# Fitting an antibody to the helical face of a bacterial recombinase

How does an antibody grip a surface where greasy and charged side chains lie side by side? Our target, a bacterial recombinase family protein, posed that problem. Its helices offered methionine, alanine and tyrosine among glutamates, lysines and arginines. Covering nonpolar surface pays, but stripping water from a charge is costly unless a partner takes its place.

The target sequence: MKKVAIYARVSTTDKEQDLDTQLIPLQEYVKSRGWEVFRVYSDKVSGATEKRQELSELMEGAYKRLFDIVLVYRFDRFARSTKHLIASLEEFSSLGIDFISYNENIDTSTPIGKAMFTIISAFAELERSII

The starting antibody Fv: VH: EVQLVESGGGLVQPGGSLRLSCAASGFTDDDLDIHWVRQAPGKGLEWVAYINEEYDYTSYADSVKGRFTISADTSKNTAYLQMNSLRAEDTAVYYCARNTGGFEHYFDYWGQGTLVTVSS VL: DIQMTQSPSSLSASVGDRVTITCRASQSIENALAWYQQKPGKAPKLLIYSANTLQSGVPSRFSGSRSGTDFTLTISSLQPEDFATYYCQQYYSLPLTFGQGTKVEIK

Structure prediction before any mutation:
């Protein structure tokens, strides 16, 4: 049975309802696939310097190999930039962890999802070399 | 030239504190992900701590958890190991190390090491 | 935590001998194993990663292999500069752990 780490992030100025907007569909997504929620990691951060404690705890679990999938509502809830997202996906792949972004319909556990990230990474690298 | 250079080692009494520094230079990536590994005199290697600021992540070996704090200053390309409540068994050469060929946690670059001696 | 049991703790051999050093992991670590060489007063030097991949600049007399949870470092023909202590390290999961080391001495 696949174990899923769910990650969600909102600002401290957001309503509590905004966190549920992310979590309810993700928990239904896990249930519909017969997977198990290992843990829900959520951060409610304000200001640019506030530490994302639950992201740190998610990475602790990843490095200890406690779950098989990271699931987010949108990838910008996880990564600060496209560069950081690509780096994280490569790291998760080395740990045997699939990444799924619900809203973008991206799933690195599938050949198409992997191919999409390979293509995106190549375009990002090409853009850097042209500059 | 690609380098890791440790500093800050010395002699300290039990219960005392030291701060080690690991200055990184010549790396082409913008990441400052550093491990500390120590070696007691005549003994083997022991992993101590890891920092990755992209995830706001730190981790520690059980033997030092609660006493040691790893941090970084990306503007100086330097990682730090704050060691508090030092014990005789913390006596070791402390190395900083990283992997620059990928995301895996084996170490292709090591500093020269800095000696910490905890003795009355 | 994953324990790495390294053997032997020391060995003596002559120049030209074939030397083997073994590490056993307490659980599966796939191919996430590295080998290091350390000379007195120096930092460790990476020899092998991914169980059997030679680091750039390492002589081809060094090789690594895996059988299940057993890993072997082989020096096919020992040279005088290979006098050192050797360590294995798993990087499958945190905490990272090392074998206790093998000191290779020349007869």
């Amino acid at each position: 049975m696949k174990k899923v780490a769910i990650y969600a992030r909102v600002s401290t100025t957001d309503k509590e309802q905004d966190l549920d907007t992310q979590l309810i569909p993700l928990q239904e997504y896990v249930k519909s696939r017969g997977w198990e929620v290992f843990r829900v990691y959520s951060d409610k951060v304000s200001g640019a310097t506030e530490k994302r404690q639950e992201l740190s705890e998610l990475m602790e679990g990843a490095y200890k190999r406690l779950f098989d999938i990271v699931l987010v509502y949108r990838f910008d809830r996880f990564a600060r930039s496209t560069k950081h997202l690509i780096a994280s996906l490569e790291e998760f792949s080395s740990l045997g962890i699939d990444f799924i972004s619900y809203n973008e319909n991206i799933d690195t556990s599938t050949p198409i999802g992997k191919a999409m990230f390979t293509i995106i990474s190549a375009f990002a690298e090409l853009e850097r070399s042209i500059i | 030239e690609v380098q890791l250079v440790e500093s800050g080692g010395g002699l300290v009494q039990p219960g005392g504190s030291l701060r080690l520094s690991c200055a990184a230079s010549g790396f082409t990536d913008d990441d400052l992900d550093i491990h500390w590994v120590r070696q007691a005199p005549g003994k083997g290697l022991e992993w101590v701590a890891y920092i990755n600021e992209e995830y706001d992540y730190t981790s520690y070996a059980d033997s030092v958890k609660g006493r040691f704090t790893i941090s970084a200053d990306t503007s100086k390309n330097t990682a730090y190991l704050q060691m508090n409540s030092l014990r005789a068994e913390d006596t070791a050469v402390y190395y900083c190390a990283r992997n620059t060929g990928g995301f895996e946690h084996y170490f292709d670059y090591w500093g020269q090491g800095t000696l910490v001696t905890v003795s009355s | 935590d994953i324990q790495m049991t390294q053997s032997p703790s020391s060995l003596s051999a002559s120049v030209g001998d074939r030397v083997t050093i073994t590490c056993r992991a307490s659980q599966s670590i796939e191919n996430a194993l590295a080998w290091y060489q350390q000379k007195p007063g120096k930092a460790p030097k990476l020899l092998i990663y991914s169980a059997n991949t030679l680091q750039s600049g390492v002589p081809s007399r060094f090789s690594g292999s895996r059988s299940g949870t057993d890993f072997t470092l082989t020096i096919s023909s020992l040279q005088p500069e290979d006098f050192a202590t050797y360590y294995c390290q798993q990087y499958y999961s945190l905490p990272l752990t090392f074998g206790q080391g093998t000191k290779v001495e020349i007869k």

Numbering runs sequentially along each chain. Antibody residues carry VH or VL, and all others belong to the target. Every structure and outcome here was computed, and none was confirmed by experiment. Each mutant was built on the baseline, the best design up to that point, and compared with it.

## CDR-H2 and its surroundings

The first mutant, VH T28I+Y55F, was predicted to be a far worse binder than the baseline. VH T28, in CDR-H1, had no steady target contact, whereas VH Y55, in CDR-H2, lay against M59 and S88 and hydrogen-bonded to S88 and E91. Phenylalanine lacks that hydroxyl, but the mutant could not be placed reliably, and neither replacement could be singled out.

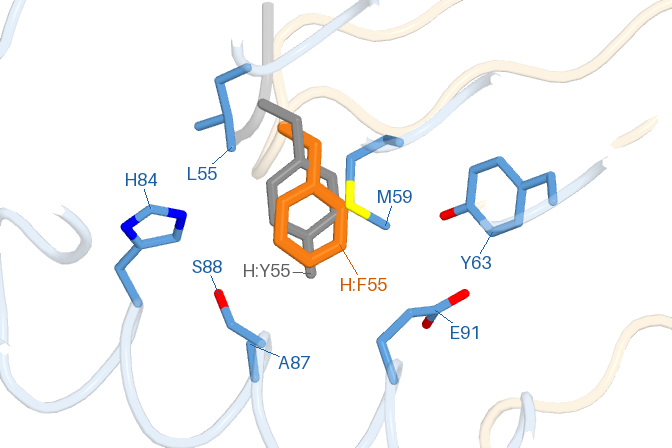
VH Y55F near M59, S88 and E91, with the old side chain gray, the new one orange and target residues blue. Each close-up shows one of several predicted models, with close polar atoms joined by dashes; the discussion ignores those that don't recur across predictions.

VH D56Y seemed to diminish predicted affinity sharply. The aspartate had formed salt bridges with R52 and R80, touched K51, and hydrogen-bonded to R52 and S56. Tyrosine gave no dependable pose, perhaps because a bulky ring suited this basic corner poorly.

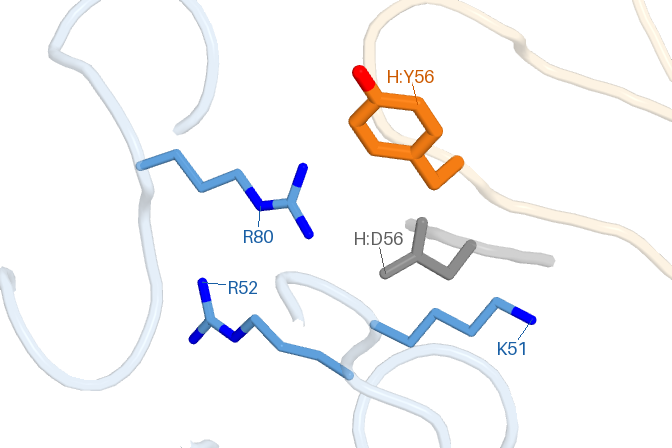
VH D56Y with K51, R52 and R80.

The modelled binding of VH E54T paralleled the baseline. Threonine kept the contact with H84 but lost the backbone hydrogen bond to R52, while VH Y50 gained a hydrogen bond to Y63. The glutamate's charge appeared dispensable, though with no gain the replacement was set aside.

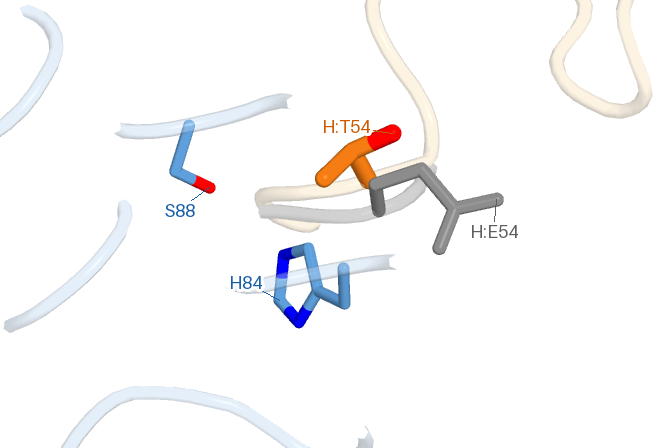
VH E54T with H84 and S88.

For VH Y55R+Y57M, the computed verdict was strongly destabilizing for binding. VH Y57 had stretched across S56, M59, E60 and Y63, hydrogen-bonding to E60. Flexible chains now replaced both rings, and no convincing complex emerged.

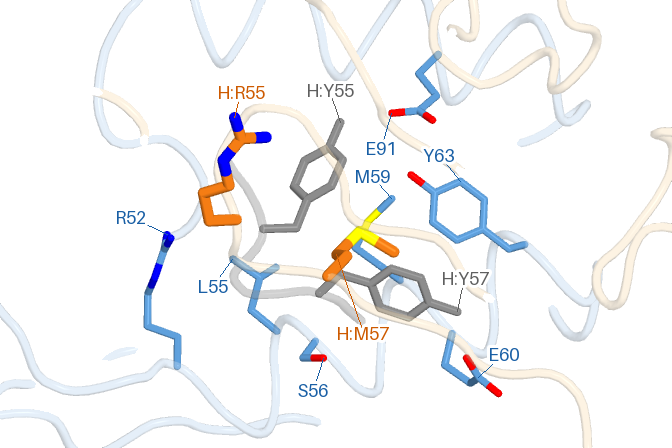
VH Y55R+Y57M laid onto the earlier design's pose, near M59, E60, Y63 and E91.

VH Y55N+Y57M was also predicted to be a far worse binder, with an uncertain pose. Asparagine can form hydrogen bonds but has neither tyrosine's reach nor its broad face. Both mutants plausibly left M59 poorly covered, although their shared methionine could also have been responsible.

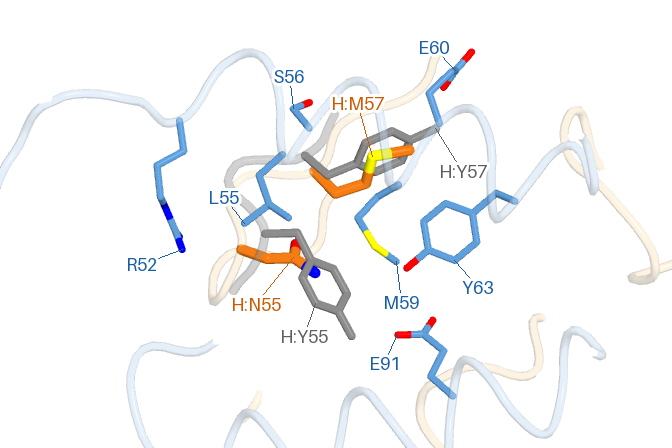
VH Y55N+Y57M laid onto the earlier design's pose, near S56, M59, Y63 and E91.

## Across the heavy-chain loops

VH T28I alone seemed to diminish modelled affinity. The threonine had no steady partner on the target, yet isoleucine left the pose unsettled, so the contacts offered no explanation. This replacement could therefore have contributed to the first mutant's decline.

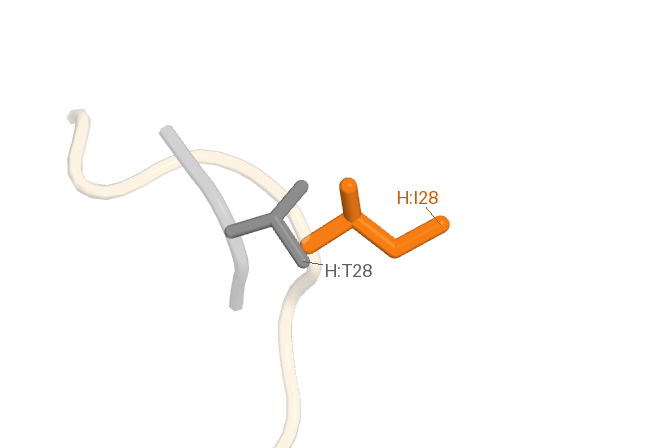
VH T28I, with no target residue close enough to be drawn.

In the predictions, VH Y57F+F103I underperformed the baseline by a wide margin. It removed the hydroxyl that bonded to E60, along with the CDR-H3 ring that rested against A87, E90 and E91. No reliable pose remained, and the two losses could not be separated.

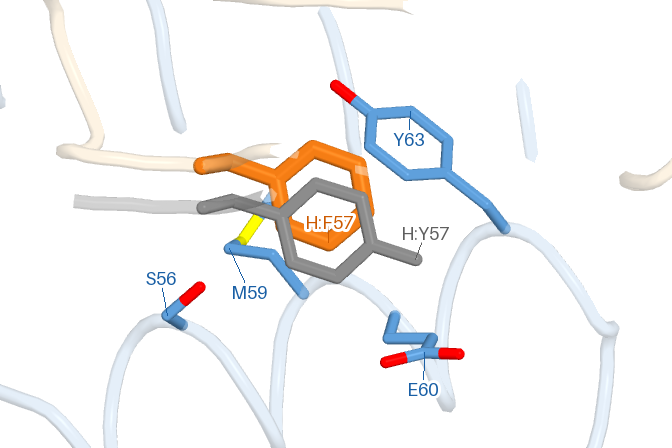
VH Y57F with S56, M59, E60 and Y63.

The computed verdict on VH Y55F+E104L was destabilizing for binding. VH E104 had only grazed S94, and VH Y55 again gave up the hydroxyl that reached S88 and E91. With two replacements and an uncertain pose, the cause stayed open.

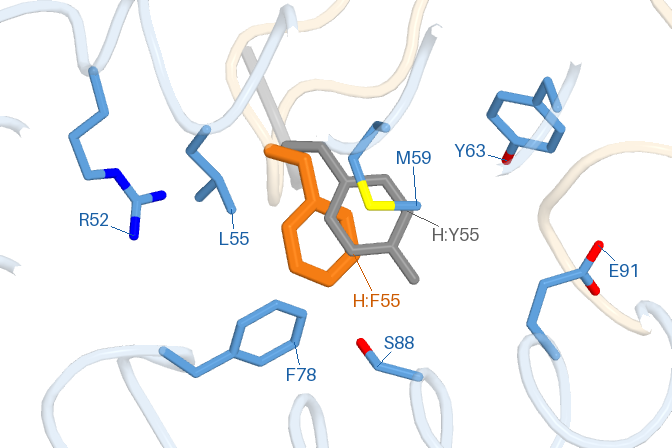
VH Y55F near M59, S88 and E91.

VH D56S was predicted to be about as good a binder as the baseline. Serine lost the salt bridges but kept the hydrogen bonds to R52 and S56 and nestled against K51 and R52. VH E54 took over the pairing with R52 and R80, and VH D31 gained a hydrogen bond to H84. A small polar residue apparently sufficed when a neighbour supplied the charge. The baseline kept its aspartate.

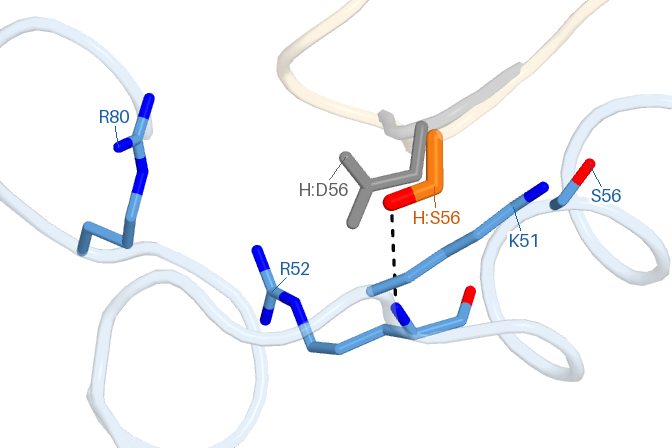
VH D56S with K51, R52, S56 and R80.

VH D31E+F103R seemed to enhance predicted affinity, and both replacements entered the baseline. VH D31 had lacked a steady contact, and the longer glutamate just brushed A87. VH R103 lay along A87 and E91, as the phenylalanine had, but left E90. A positive charge may have suited this acidic stretch, though no salt bridge appeared and neither replacement was tested alone.

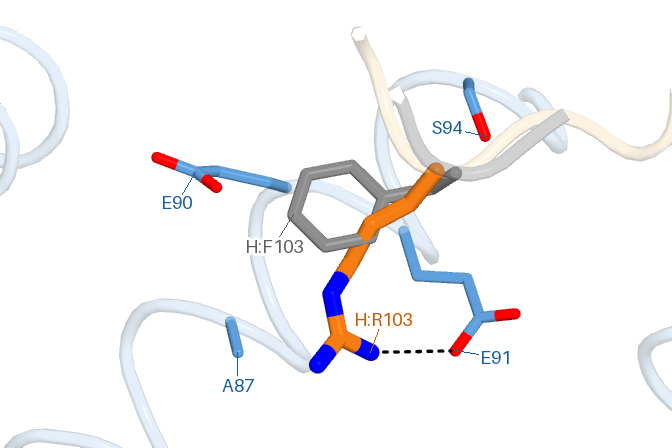
VH F103R with A87, E90, E91 and S94.

## The aromatic pair in CDR-H2

The modelled binding of VH Y55R fell far short of the new baseline. Tyrosine had covered M59, S88 and E91, hydrogen-bonding to S88 and E91. Arginine might in principle have paired with E91, but it yielded no trustworthy pose. Setting a charge against M59 while losing the ring was probably too costly.

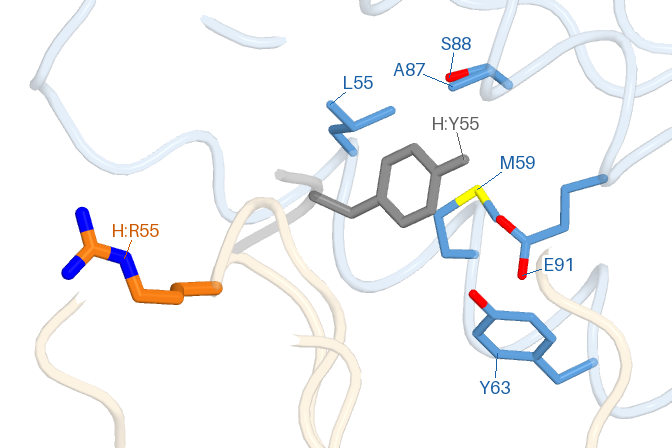
VH Y55R laid onto the earlier design's pose, near M59, S88 and E91.

For VH Y55F alone, the computed verdict was stabilizing for binding, and it was carried forward. The hydroxyl's hydrogen bonds vanished, but the ring held M59, S88 and E91 and added A87. The loop's other contacts shifted: VH E54 traded its bond to R52 for a salt bridge with K83 and a bond to the H84 backbone, while VH D56 loosened its hold on K51 and R52.

The ring thus seemed to matter more than the hydroxyl. Earlier mutants containing VH Y55F had carried other replacements and lacked VH D31E+F103R, and either difference could explain their poorer predictions.

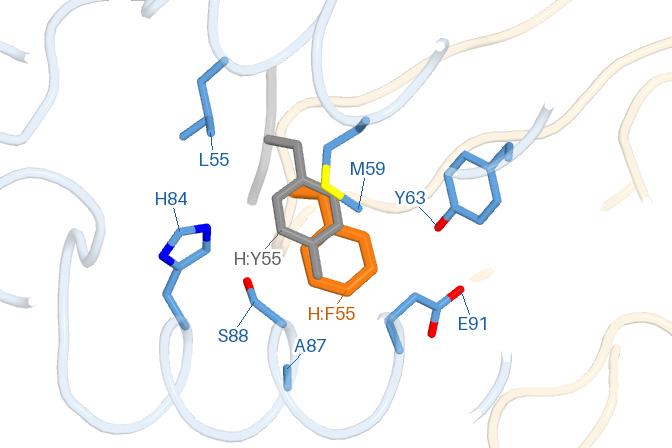
VH Y55F with M59, A87, S88 and E91.

VH Y57F was predicted to be a worse binder than the baseline. Its ring still met M59, E60 and Y63, and even added S56, but the hydrogen bond to E60 was gone. Here the hydroxyl evidently earned its place, perhaps by giving a partly covered carboxylate a partner. The same chemical change had opposite effects two residues apart.

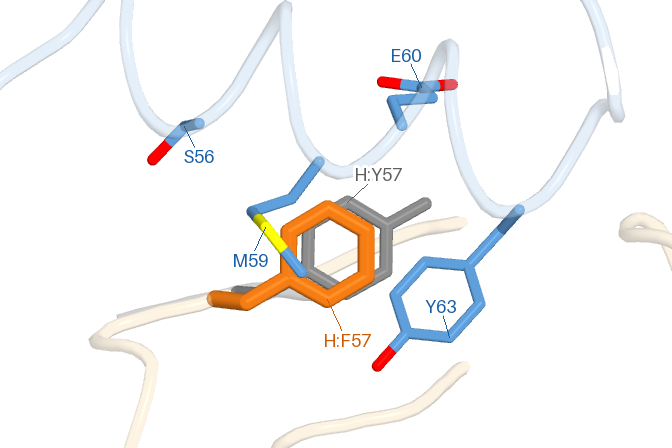
VH Y57F with S56, M59, E60 and Y63.

## The flanks of CDR-H2

VH D56W seemed to diminish modelled affinity severely. In this baseline, the aspartate formed a salt bridge with K51 and a backbone hydrogen bond to S56. Tryptophan lost both and leaned against T49 and R80 instead. Since serine had been tolerated and tyrosine had not, bulk looked a likelier problem than lost charge.

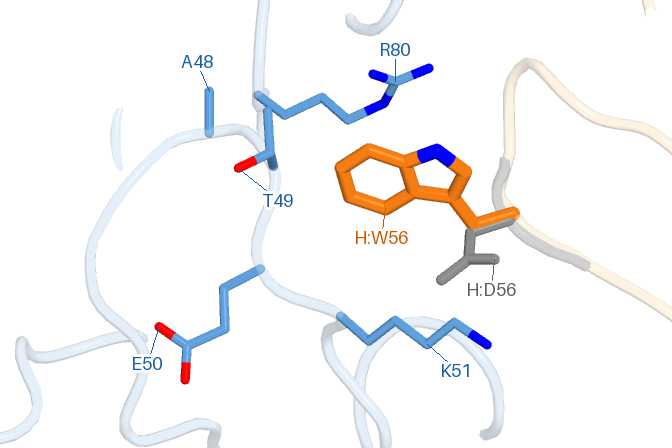
VH D56W with T49, K51 and R80.

The predicted binding of VH E54L outperformed the baseline, and the leucine was retained. It gave up the salt bridge with K83 and the hydrogen bond to H84, yet stayed against both residues, reached A87 and gained a backbone hydrogen bond to R80. Elsewhere, VH F55 met H84, VH D56 settled against K51 again, and VH R103 formed a salt bridge with E91. Leucine probably covered alanine and lysine's hydrocarbon stem better than glutamate or the smaller threonine could.

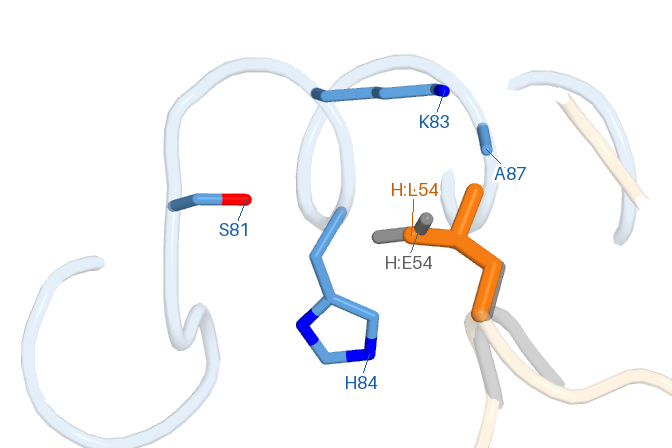
VH E54L with K83, H84 and A87.

For VH S59R, the computed verdict was strongly destabilizing for binding. Serine had only skimmed E60. Arginine pressed against that glutamate without forming a salt bridge and came close to the positive K64. VH D30 also lost its salt bridge with K83, and VH D56 lost contacts with K51. Repulsion from K64 may have disturbed the wider fit.

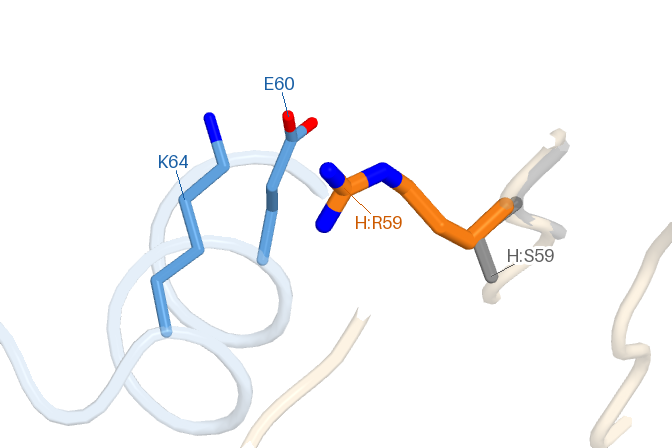
VH S59R with E60 and K64.

## The whole interface

The best design carried VH D31E+E54L+Y55F+F103R. It was predicted to bind far better than the starting antibody, with a confidently modelled interface.

Its sequence: VH: EVQLVESGGGLVQPGGSLRLSCAASGFTDDELDIHWVRQAPGKGLEWVAYINELFDYTSYADSVKGRFTISADTSKNTAYLQMNSLRAEDTAVYYCARNTGGREHYFDYWGQGTLVTVSS VL: DIQMTQSPSSLSASVGDRVTITCRASQSIENALAWYQQKPGKAPKLLIYSANTLQSGVPSRFSGSRSGTDFTLTISSLQPEDFATYYCQQYYSLPLTFGQGTKVEIK

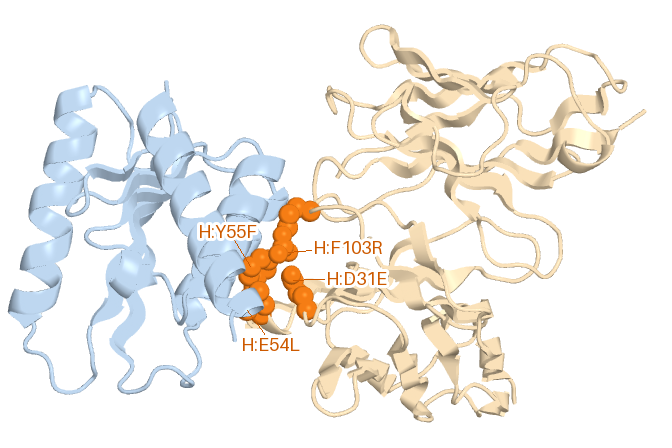
The whole final complex, with the target pale blue, the antibody pale orange and side chains that differ from the start as orange spheres.

What did this target want? The predictions favored a hydrophobic CDR-H2 centre: leucine at VH 54 against K83, H84 and A87, and phenylalanine at VH 55 across M59, A87 and S88. Beside these, they favored a small polar residue at VH 56 and tyrosine at VH 57, with its hydroxyl reaching E60.

Around that centre, VH D30 paired with K83, and VH R103, introduced together with VH E31, paired with E91. VH Y50, VH H105 and VL L94 surrounded Y63, while VL Y92 held R65. Of these supporting positions, only VH 31 and 103 were varied.

The predictions argued against arginine at VH 55, large rings at VH 56, losing the hydroxyl at VH 57 and, for unclear reasons, isoleucine at VH 28. They also disfavored arginine at VH 59, where reaching toward E60 meant approaching K64.